# Nanobody recognition of a Snodgrassella peptidase domain

The nanobody covers a set of β-strands and neighboring loops on its target, a peptidase S24/S26A/S26B/S26C domain-containing protein from Snodgrassella. The strands present mostly nonpolar side chains with a few charges among them, while the loops carry small, polar and charged residues. All complexes described here are computed models, and the binding outcomes drawn from them are predictions rather than measurements.

Target sequence: MIPIYETNQENQLIDLQQYLIRNQPATIAVRCGNESMRDAGISTGDILIIDRSIEAQNGNVVMADIGNAFTIRRLVLINGISWLNSDNSATSFDNYAFQPDKDMAIIGVVTFVIKAVR

Starting nanobody: QVQLVESGGALVQPGGSLRLSCAASGFTVSKYKMRWYRQAPGKEREWVAAIKPGDGKKTYEDSVKGRFTISRDDARNTVYLQMNSLKPEDTAVYYCAATGYFSGNGIVDPSEFIHWGQGTQVTVSS

Residues are numbered sequentially along each chain, without an antibody numbering scheme. In the starting model, the binder's CDR1 residues K33 and R35 face an acidic patch formed by target D65 and D103, and CDR3 lies along the target strand from I28 to R31. Each candidate carries one or more swaps in the binder and is compared with the current lead, the best design up to that point.

## CDR1 and the acidic patch

The candidate R35L + T59D scores far below the starting design. Binder R35 originally forms salt bridges with target D65 and D103 and a hydrogen bond to the D103 backbone, whereas binder T59 only grazes D103. The candidate cannot be placed reliably on the target, so its contacts are unknown. Leucine cannot replace the arginine's polar interactions, and the new aspartate may be repelled by target D103, but the effects of the two swaps cannot be separated.

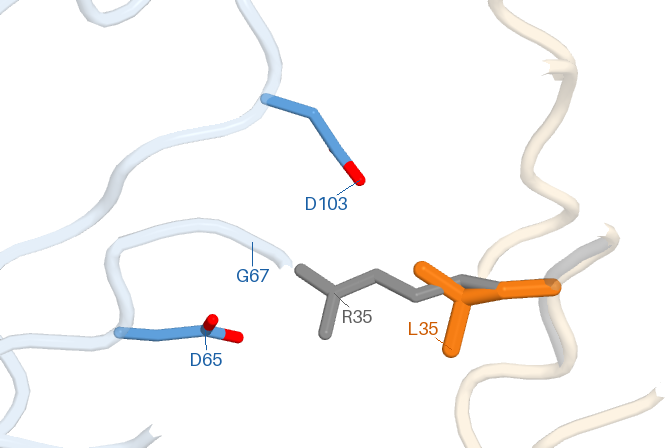
R35L near target D65, G67 and D103, with the candidate laid onto the earlier pose, the old side chain in gray, the new one in orange and target residues in blue. Here and below, any dashes link polar atoms that lie close in one sampled model; the discussion ignores those that don't recur across predictions.

K33Y + Y101W is predicted to impair binding. In the current lead, binder K33 pairs with target D103, and binder Y101 rests against target I28 and I107. No dependable pose emerges for this candidate either. Loss of the lysine's charge is a plausible cause, as is the bulk of tryptophan, and the starting design remains the current lead.

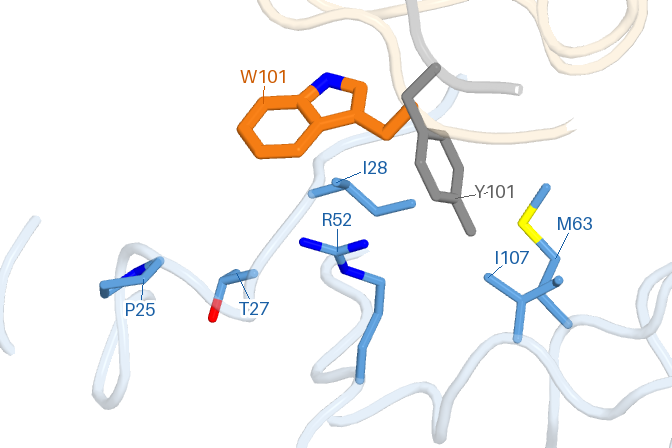
Y101W among target P25, T27, I28, R52, M63 and I107.

## CDR3 along the target strands

V108R outperforms the starting design in silico and becomes the current lead. Both valine and arginine at binder position 108 form backbone-to-backbone hydrogen bonds with target A29 and R31, much as paired β-strands do. Arginine may suit an exposed position better than valine, but the unchanged contacts do not explain the gain.

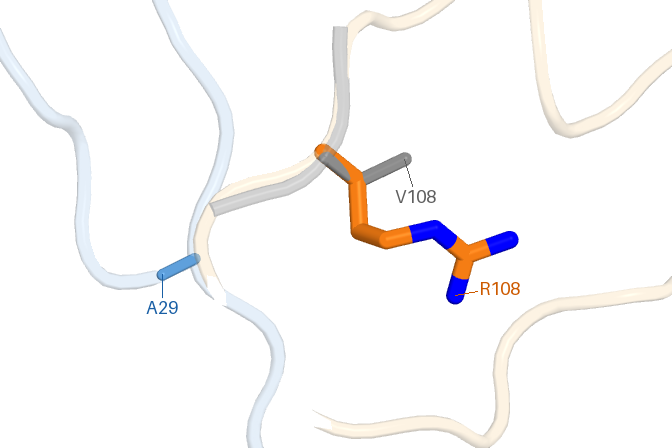
V108R beside target A29.

With I114Y, the candidate scores below the current lead and is set aside. Binder I114 lies against target F70. The tyrosine keeps that contact, extends across target N68 and A69, and hydrogen-bonds to their backbones and to target D65. A broader set of contacts thus need not give a better prediction. One possibility is that the new hydrogen bonds fail to repay the cost of stripping water from the polar groups involved.

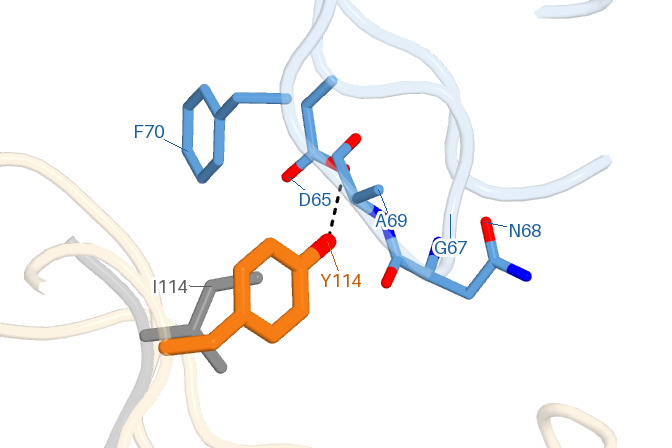
I114Y with target D65, G67, N68, A69 and F70.

F102Y + R108D underperforms by a wide margin in silico. Before the swaps, binder F102 contacts target I28, R52, F70 and I107, while the backbone of binder R108 pairs with target A29 and R31. Afterward the pose is too uncertain to interpret. Aspartate is a poor strand former and could weaken that pairing, or the tyrosine hydroxyl could fit badly in a largely nonpolar site. Neither swap is kept.

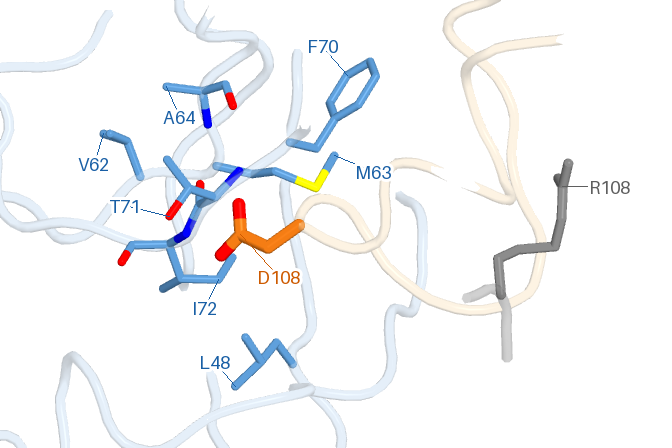
R108D, with the candidate laid onto the earlier pose and target L48, V62, M63, A64, F70, T71 and I72 drawn.

T99I + F102N is predicted to improve binding, and both swaps join V108R in the current lead. Binder T99 sits against target F70, whereas I99 only brushes target D65 and F70 in this model. Binder N102 gives up the phenylalanine's broad packing and retains just a slight contact with target I28.

Elsewhere, binder Y101 gains a hydrogen bond to target D65 and a backbone hydrogen bond with target R52. In the framework, binder W47 gains a backbone hydrogen bond with target N68, while binder Y37 loses its packing against target G67 and N68. These shifts suggest that the interface resettles in a more favorable arrangement, although neither swap can be credited alone.

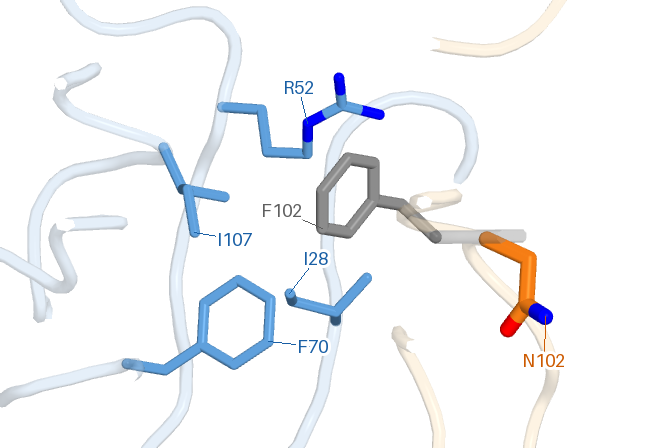
F102N with target I28, R52, F70 and I107.

## The middle of CDR3 and the rim of the site

The I107G candidate underperforms the current lead in silico. Binder I107 packs against target R31 and I47, and glycine leaves only glancing contacts with these residues and with target A29 and V30. Farther away, binder W47 loses its hydrogen bond with target N68, and binder T59 loses contact with target D101. Binder K65 also moves away from the like-charged target K102, but any relief appears insufficient. Glycine probably costs both nonpolar packing and loop rigidity, and the isoleucine stays.

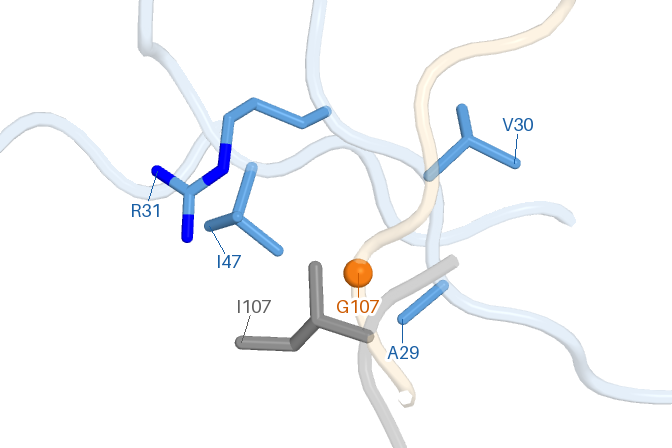
I107G next to target A29, V30, R31 and I47.

S103K scores about level with the current lead, which stays unchanged. Binder S103 touches target P25 and hydrogen-bonds to its backbone, and lysine preserves only the packing. Binder Y101 also loses its hydrogen bonds with target R52 and D65, and binder P110 its contact with target M63. These interactions seem either to contribute little or to be offset in ways the contacts do not reveal.

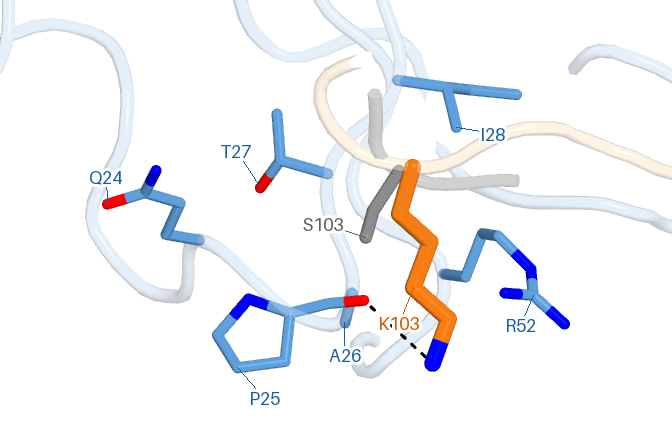
S103K alongside target Q24 through I28 and R52.

S103P leaves predicted binding essentially unchanged and is not carried forward. Proline gives up the serine's hydrogen bond and lies against target P25 and A26. Since serine, lysine and proline fare alike despite their different chemistry, binder position 103 appears to be a tolerant site at the rim.

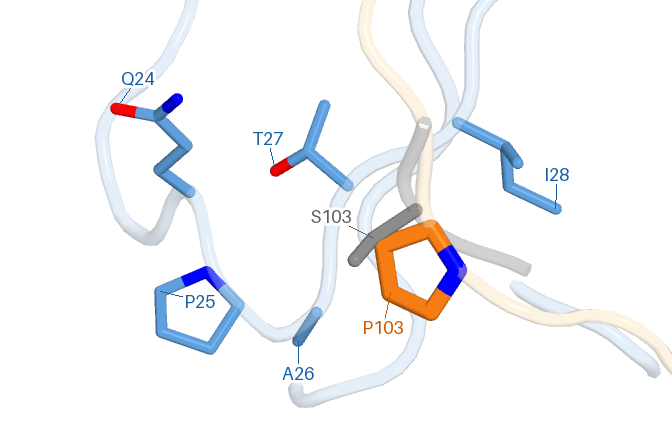
S103P alongside target Q24, P25, A26, T27 and I28.

## The nonpolar face around target F70

G106F + P110L scores above the current lead and takes its place. Binder position 106 makes only marginal contact with target A29, whether it holds glycine or phenylalanine. At binder position 110, leucine keeps the proline's contacts with target V30, M63 and F70 and reaches on to T71 and I72. Binder D109 also gains a salt bridge with target R31.

In exchange, binder W47 loses its hydrogen bond with target N68, and binder A50 and T59 lose packing against target D103 and D101, respectively. Fuller coverage of the nonpolar face by leucine is an attractive explanation for the gain, but a contribution from F106 cannot be excluded.

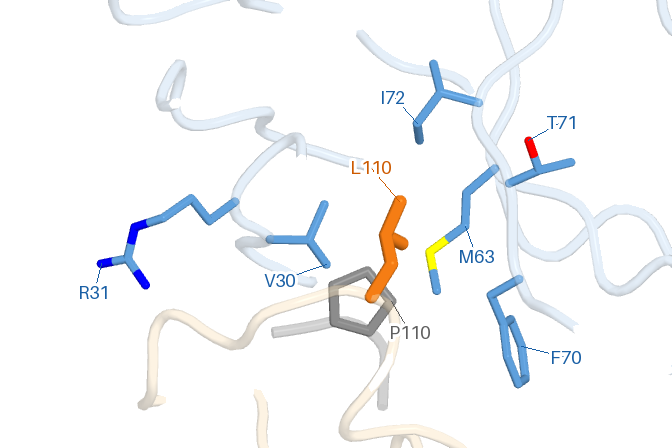
P110L with target V30, R31, M63, F70, T71 and I72.

R35K + F113W is predicted to impair binding severely. Binder K35 retains the salt bridges with target D65 and D103 and the hydrogen bond to the target G67 backbone, but packs against D103 without the arginine's bond to its backbone. Binder W113 keeps the phenylalanine's contacts with target I28, M63 and F70 and loses V30, while binder F106 settles onto target A29.

These changes are modest for so large a drop. Lysine lacks arginine's flat array of hydrogen-bond donors, and tryptophan is larger than phenylalanine, so either site may demand a precise shape. Both swaps are discarded.

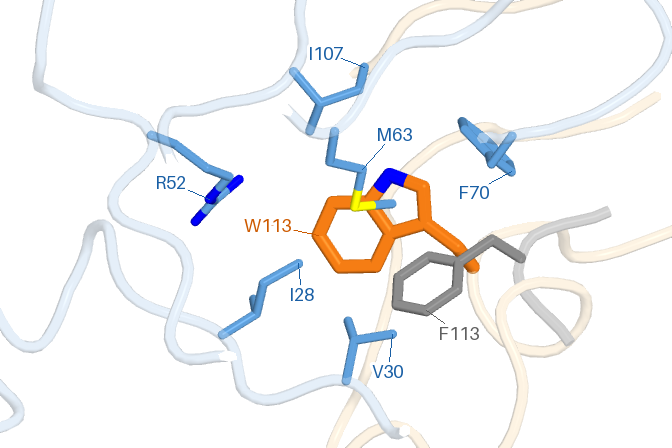
F113W among target I28, V30, R52, M63, F70 and I107.

For I107T + L110T, the prediction falls below that of the current lead. Binder T107 trades the isoleucine's packing against target V30, R31 and I47 for backbone hydrogen bonds with A29 and V30. Binder T110 retains only target F70 from the leucine's wide footprint.

Nearby, binder I99 loses contact with target F70, binder R108 its backbone bond with target A29, and binder D109 its salt bridge with target R31. New contacts from binder W47 to target G67 and N68, and from binder A50 to target D103, do not make up the difference. Threonine is probably too small and polar at one or both positions.

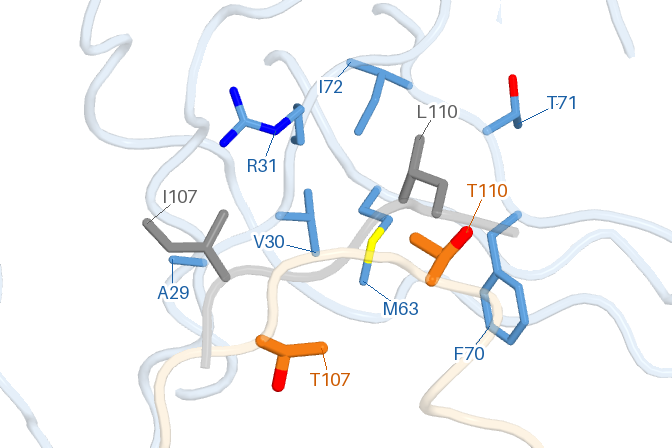
I107T + L110T with target A29, V30, R31, M63, F70, T71 and I72.

F113S scores far below the current lead. The ring of binder F113 spans target I28, V30, M63 and F70, whereas serine reaches only F70, and binder L110 loses contact with target T71 as well. Because this swap is made alone, it ties the loss directly to position 113. Phenylalanine likely buries a nonpolar surface that serine leaves uncovered, and the earlier tryptophan candidate, though it carries a second swap, is consistent with shape mattering as well as size.

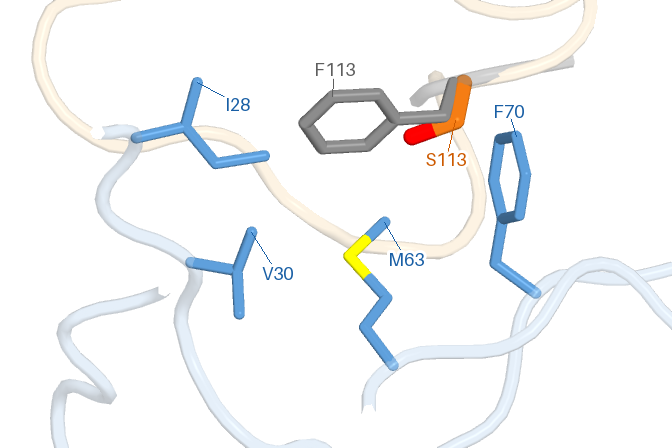
F113S facing target I28, V30, M63 and F70.

In silico, T59S + I114N greatly underperforms the current lead. Binder position 59 skims target D103 both before and after the swap. Binder I114 contacts target A69 and F70, while asparagine keeps only F70. A polar amide against this nonpolar surface is the likelier cause, which would agree with the tyrosine result in favoring an aliphatic side chain at position 114. A contribution from T59S remains possible.

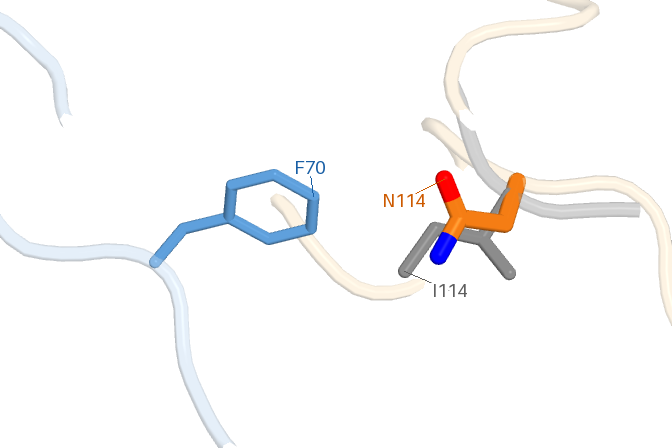
I114N beside target F70, with the earlier binder laid onto the new pose.

## The backbone at the strand edge

R108P is predicted to impair binding greatly and is not kept. The backbone hydrogen bonds from binder R108 to target A29 and R31 disappear, leaving proline in faint contact with R31, and binder D109 loses its salt bridge to that same residue. Proline has no amide hydrogen to donate and restricts the backbone's conformation, so it probably prevents the strand pairing that valine and arginine both support.

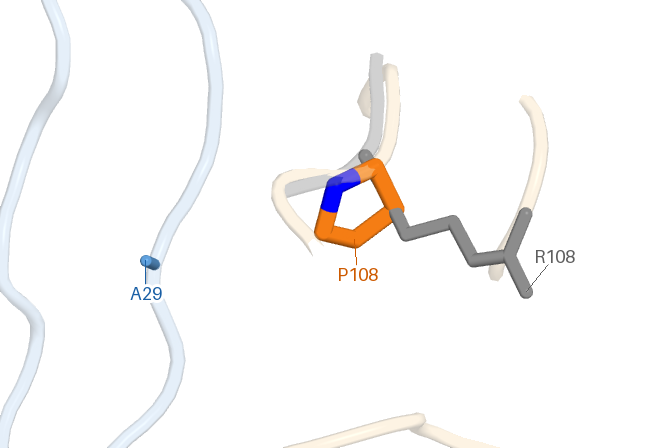
R108P beside target A29.

## The assembled interface

The best design overall carries T99I + F102N + G106F + V108R + P110L. It scores far above the starting nanobody, and its interface is predicted with moderate confidence.

Final nanobody: QVQLVESGGALVQPGGSLRLSCAASGFTVSKYKMRWYRQAPGKEREWVAAIKPGDGKKTYEDSVKGRFTISRDDARNTVYLQMNSLKPEDTAVYYCAAIGYNSGNFIRDLSEFIHWGQGTQVTVSS

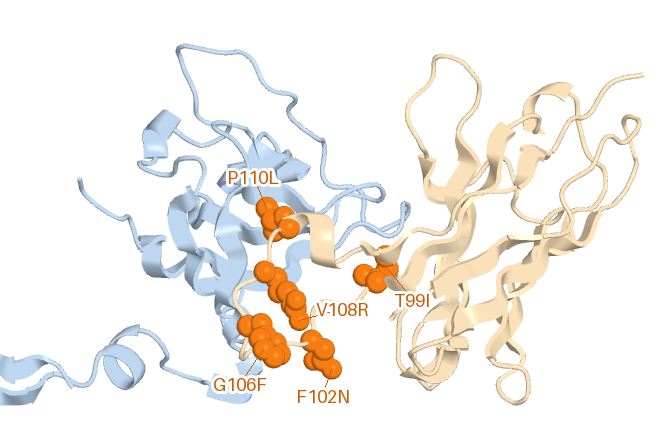
The final complex, with the target in pale blue, the binder in pale orange and the side chains that differ from the start as orange spheres.

The predictions favor a binder that covers the target's nonpolar strands with well-fitted hydrophobic side chains from CDR3. Binder F113 spans target I28, V30, M63 and F70, and binder I107 covers target V30, R31 and I47. Binder I114 lies over target A69 and F70. Leucine is favored at binder position 110, where it extends to target T71 and I72, although that evidence comes from paired swaps, as does the support for binder I99, N102 and F106.

Around this core, the models favor a backbone at binder position 108 that can pair with target A29 and R31, with arginine the best residue tried and binder D109 alongside to meet target R31. They also favor keeping binder K33 and R35 opposite the acidic patch, again on the evidence of paired swaps. Binder Y37, W47 and D62 add framework contacts that remain untested, and position 103 tolerates varied side chains. The changes to avoid are proline and possibly aspartate at binder position 108, small or polar replacements at 107, 110, 113 and 114, larger rings at 114 and possibly 113, and loss of the positive charges in CDR1.